# A nanobody against a Chloroflexota cytidyltransferase-like domain-containing protein

Target: MYGDLDCIDDLFNEIIDYVVINTDGEVVSSKKIVDKPKAFLSGYFNPLHSGHQILASVAGNELGTQVYFELAISSIGKSELTRDELFKRVLQFNGIAPVVLTNADMFYKKAILFNGVTFVVGWDTAVRIIDPLYYGGEIKEMYSKLRGIMGANCRFLVAGRLDKDRFYTLDNINIPKEFEDMFISVPEDKFRIDLSSTDLRKK

Starting nanobody, numbered sequentially: QVQLQESGGGLVQAGGSLRLSCKASGIVNRIAVITWYRQAPGKERELVALILRRGSTYTVDSVKGRFTISRDNVQNTVYLEMNNLKPEDTAVYYCNAKVIGDPLEYWGQGTQVTVSS

All structures and effects described here come from computational prediction, not measurement, and may not reflect real binding.

## Step 1: I100N

Variant I100N shows a large loss of predicted affinity. In the starting template, Ile100 of the binder's CDR3 rests against target Asp24. With asparagine, the complex cannot be modelled reliably, suggesting that this contact depends on isoleucine's shape or nonpolar surface.

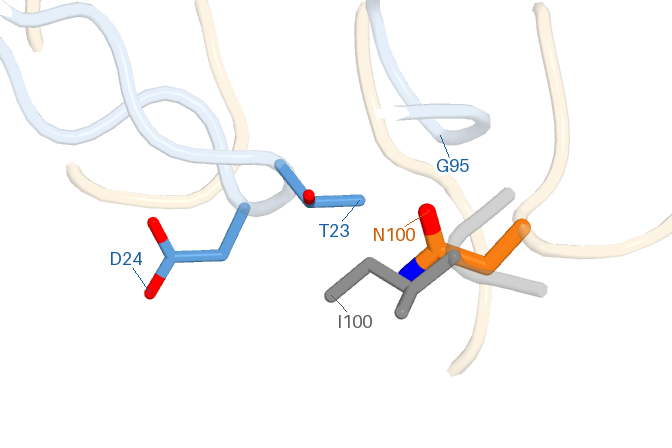
I100N near target Thr23, Asp24 and Gly95, with the old side chain gray, the new one orange and the target's residues blue. Dashes in these pictures mark polar contacts in a single prediction; the text goes by what most predictions agree on, which may be fewer bonds.

## Step 2: T57I

All told, the T57I variant is expected to bind about as strongly as the template. Thr57 in CDR2 only grazes target Leu5, while Ile57 forms a backbone-to-backbone hydrogen bond with target Gly3. That bond needs no particular side chain and brings no evident advantage, so threonine stays.

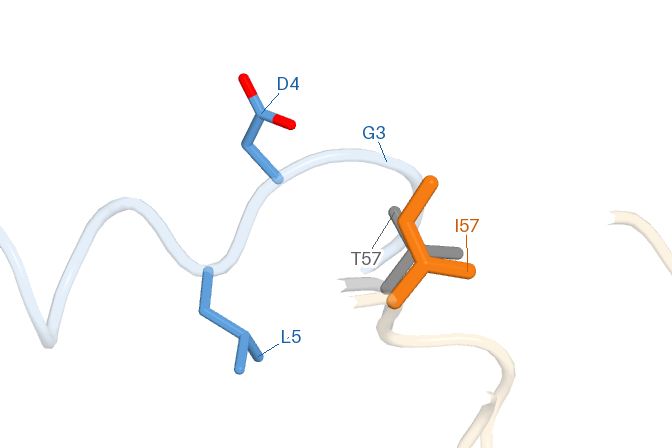
T57I beside target Gly3, Asp4 and Leu5.

## Step 3: E105Q

The E105Q substitution is essentially neutral for predicted affinity and is not kept. Neither residue at this CDR3 position makes lasting contact with the target, which probably explains why removing the charge matters so little.

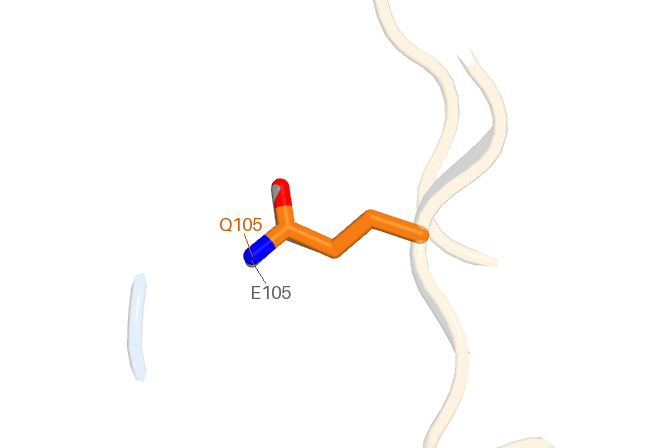
E105Q, with no target residue near enough to be drawn.

## Step 4: A32Q

Variant A32Q suffers a steep fall in predicted affinity. Ala32 in CDR1 lies against target Asn94, whereas the glutamine variant has no dependable placement on the target. A space that suits a methyl group may be too tight for a long, polar side chain.

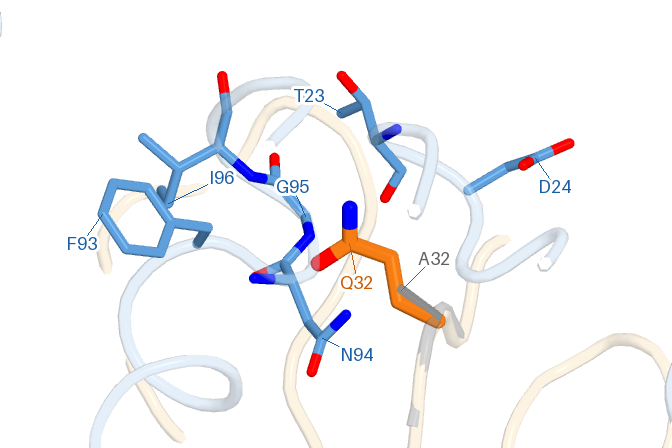
A32Q overlaid on the template's pose, near target Asp24, Asn94 and Gly95.

## Step 5: I100W

The I100W variant is predicted to bind far more weakly. Replacing the isoleucine beside target Asp24 with a bulky indole leaves the binding mode uncertain. Hydrophobic character alone appears insufficient, and size probably matters too.

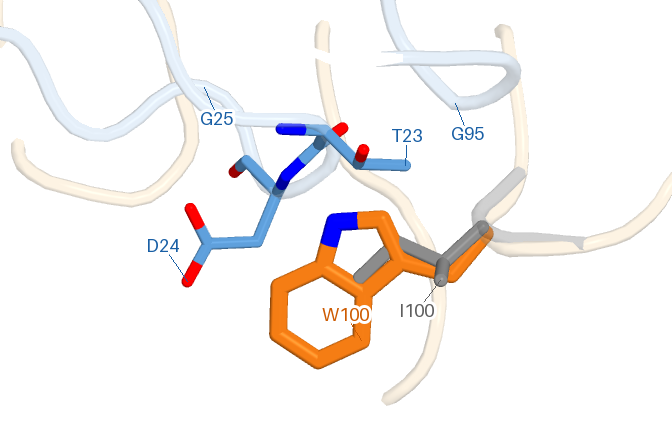
I100W superimposed on the template's pose, near target Thr23, Asp24, Gly25 and Gly95.

## Step 6: Y58E

The Y58E substitution sharply reduces predicted affinity. Tyr58 in CDR2 lies against Arg83, Asp84 and Phe87 of a target helix, and hydrogen-bonds to both the backbone and side chain of Asp84. Glutamate yields no credible complex, plausibly because it removes the ring and the hydroxyl donor while bringing negative charge toward Asp84.

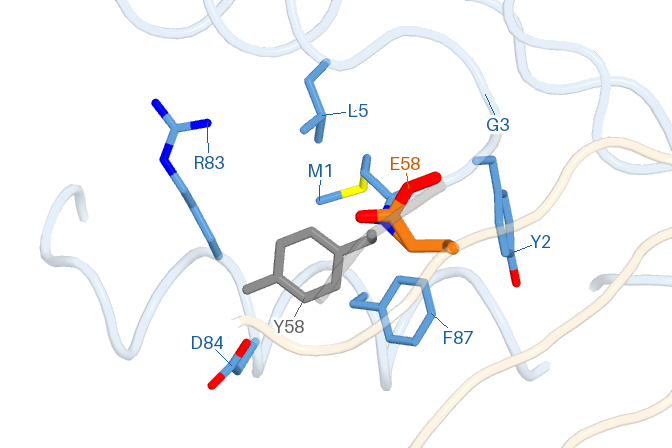
Y58E with target residues including Arg83, Asp84 and Phe87.

## Step 7: R54G

Variant R54G gains predicted affinity and becomes the template. Arg54 in CDR2 forms salt bridges with target Asp24 and Glu26 and leans against the latter, while Gly54 merely brushes Gly25 and Glu26. These contacts do not explain the gain. Exposed salt bridges often contribute little, and glycine may let the loop settle more comfortably.

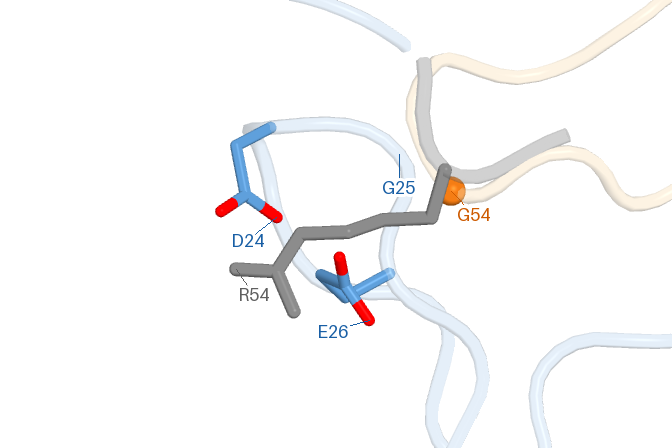
R54G beside target Asp24, Gly25 and Glu26.

## Step 8: Y58D

Overall, the Y58D variant is expected to bind much more weakly. Tyrosine's contacts with target Arg83, Asp84 and Phe87 give way to an ill-defined complex. Both acidic replacements thus fare alike, although neither separates the cost of losing tyrosine from that of adding charge.

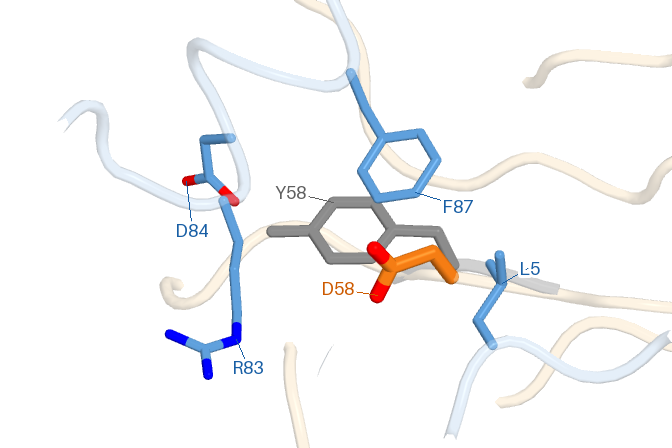
Y58D overlaid on the template's pose, near target Leu5, Arg83, Asp84 and Phe87.

## Step 9: K98G

The K98G substitution greatly lowers predicted affinity. In the template, Lys98 of CDR3 hydrogen-bonds to the backbone of target Leu91 and Gln92, where a helix ends and free carbonyls can welcome an ammonium group. Glycine cannot supply these bonds and may also loosen the loop; its complex cannot be placed with confidence.

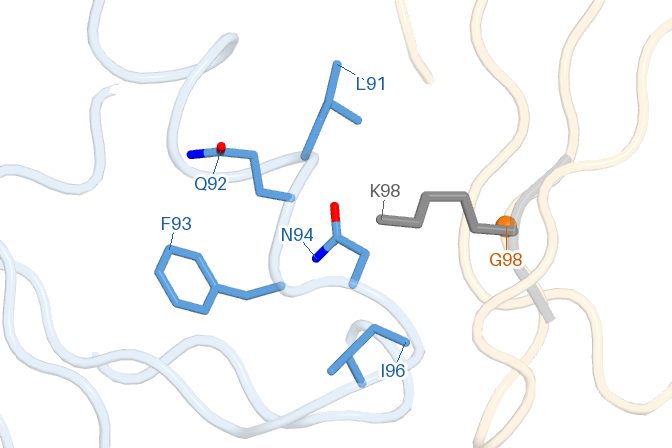
K98G superimposed on the template's pose, near target Leu91, Gln92 and Asn94.

## Step 10: R53L

Variant R53L brings a large drop in predicted affinity. Arg53 in CDR2 lies along target Asp24 and Gly25, although its starting salt bridge to Asp24 is absent from the current template. Leucine leaves the docking unresolved, perhaps because this acidic loop is better matched by a long, positively charged side chain.

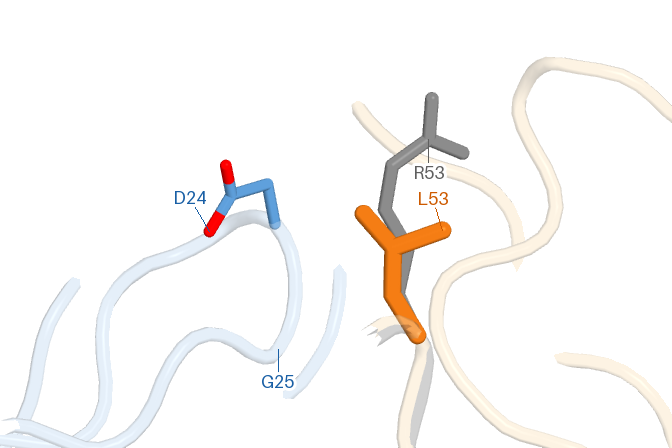
R53L overlaid on the template's pose, beside target Asp24 and Gly25.

## Step 11: L50F

On balance, the L50F variant is predicted to bind much like the template. Leu50 in CDR2 meets the hydrophobic target residues Phe87 and Leu91. Phenylalanine preserves both contacts and also reaches target Leu5. The patch seems to accept either nonpolar residue without rewarding extra bulk, and leucine is retained.

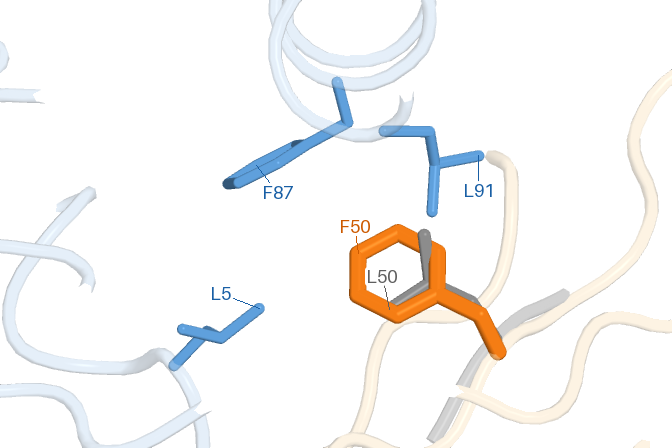
L50F against target Leu5, Phe87 and Leu91.

## Step 12: S56G

The S56G substitution enhances predicted affinity and joins R54G in the template. Ser56 in CDR2 touches target Leu5 and hydrogen-bonds to the backbone of target Asp4. Gly56 gives up the Leu5 contact and bonds to Asp4 through its own backbone. Added flexibility may help CDR2 fit the target's N-terminal segment.

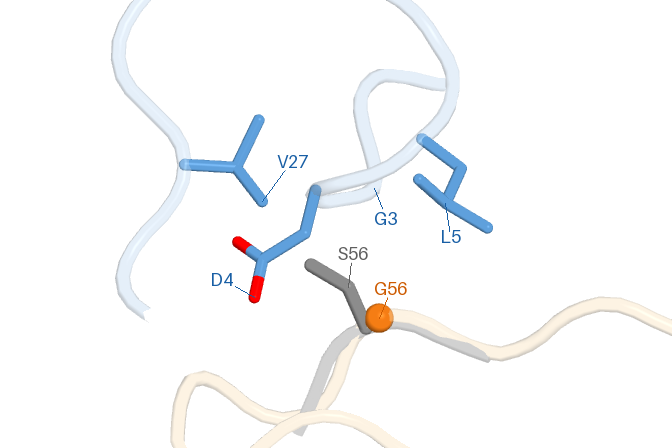
S56G near target Gly3, Asp4, Leu5 and Val27.

## Step 13: I100F

Variant I100F incurs a severe loss of predicted affinity. Isoleucine still touches target Asp24 in the template, but phenylalanine produces no trustworthy arrangement. Together with asparagine and tryptophan, this points to a need for a compact aliphatic side chain.

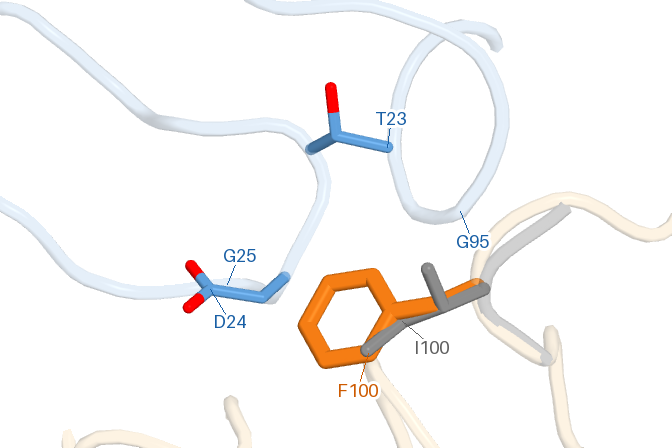
I100F superimposed on the template's pose, near target Thr23, Asp24, Gly25 and Gly95.

## Step 14: V28T

Altogether, the V28T variant is expected to bind no differently, and valine stays. Neither residue at this CDR1 position engages the target consistently. The backbone hydrogen bond from binder Gly56 to target Asp4 disappears without apparent cost, so that bond is unlikely to account for the benefit of S56G.

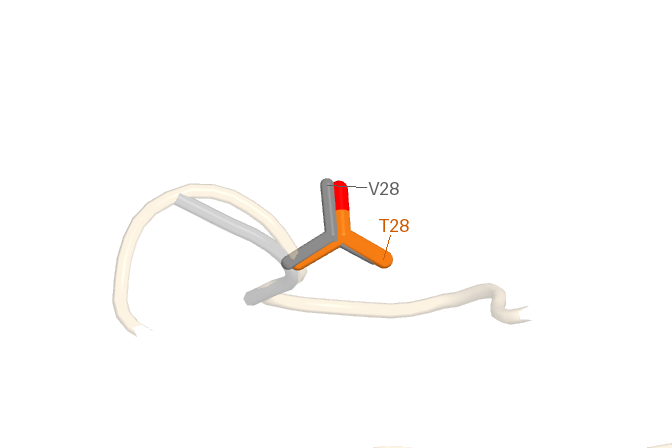
V28T, with no target residue close enough to appear.

## Step 15: L52Y

The L52Y substitution raises predicted affinity and is carried forward. Leu52 in CDR2 touches only target Gly25. Tyrosine keeps that contact, reaches Leu5, Ile21, Val27 and Asn94, and hydrogen-bonds to Asn94. Its ring probably covers nonpolar surface that leucine leaves open, while its hydroxyl finds a polar partner. Elsewhere, binder Ala32 loses contact with target Asn94, and binder Lys98 settles against target Leu91 while releasing its bond to Gln92.

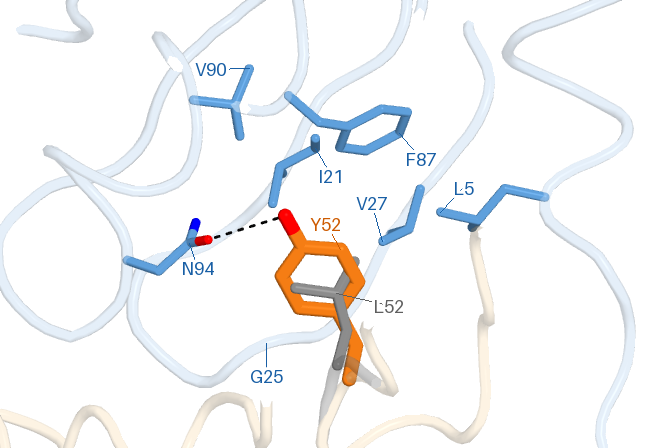
L52Y among target residues including Leu5, Ile21, Gly25, Val27 and Asn94.

## The resulting design

The best design combines R54G, S56G and L52Y, all in CDR2. Its interface is confidently modelled, and its predicted affinity is far above that of the starting nanobody.

Final sequence: QVQLQESGGGLVQAGGSLRLSCKASGIVNRIAVITWYRQAPGKERELVALIYRGGGTYTVDSVKGRFTISRDNVQNTVYLEMNNLKPEDTAVYYCNAKVIGDPLEYWGQGTQVTVSS

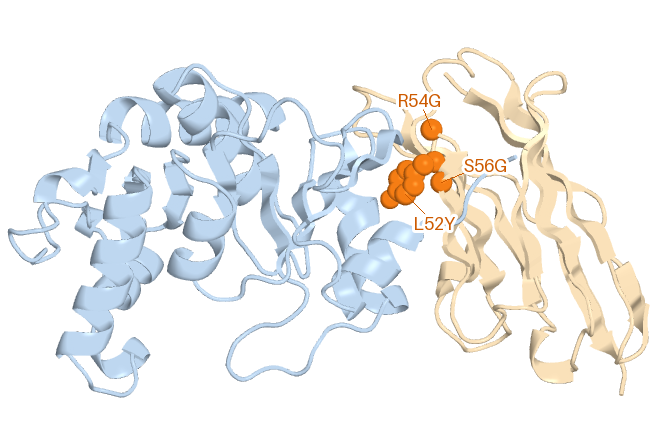
The final complex, with the target pale blue, the binder pale orange and the side chains that differ from the start as orange spheres.

## What this target wants from a binder

The predictions favor two tyrosines in the binder's CDR2: Tyr52 spanning target Leu5, Ile21, Val27 and Asn94, and Tyr58 engaging target Arg83, Asp84 and Phe87. Leucine or phenylalanine at binder position 50 suits target Phe87 and Leu91. Glycine is preferred at 54 and 56, apparently letting the loop fit closely: in the final model, binder Gly54 forms a backbone hydrogen bond with target Gly25, and binder Thr57 does so with target Gly3 and Leu5.

Around target Asp24, the models favor keeping the binder's small Ala32, basic Arg53 and aliphatic Ile100. Binder Lys98 supplies a donor to the backbone of target Leu91. Binder Val33, Leu47, Val60, Asp61 and Gly101 also make contacts but remain untested.

The changes predicted to be worth avoiding are acidic residues at binder position 58, asparagine or large aromatics at 100, glutamine at 32, leucine at 53 and glycine at 98. Conservative substitutions away from the interface, at 28 and 105, offer no computed benefit.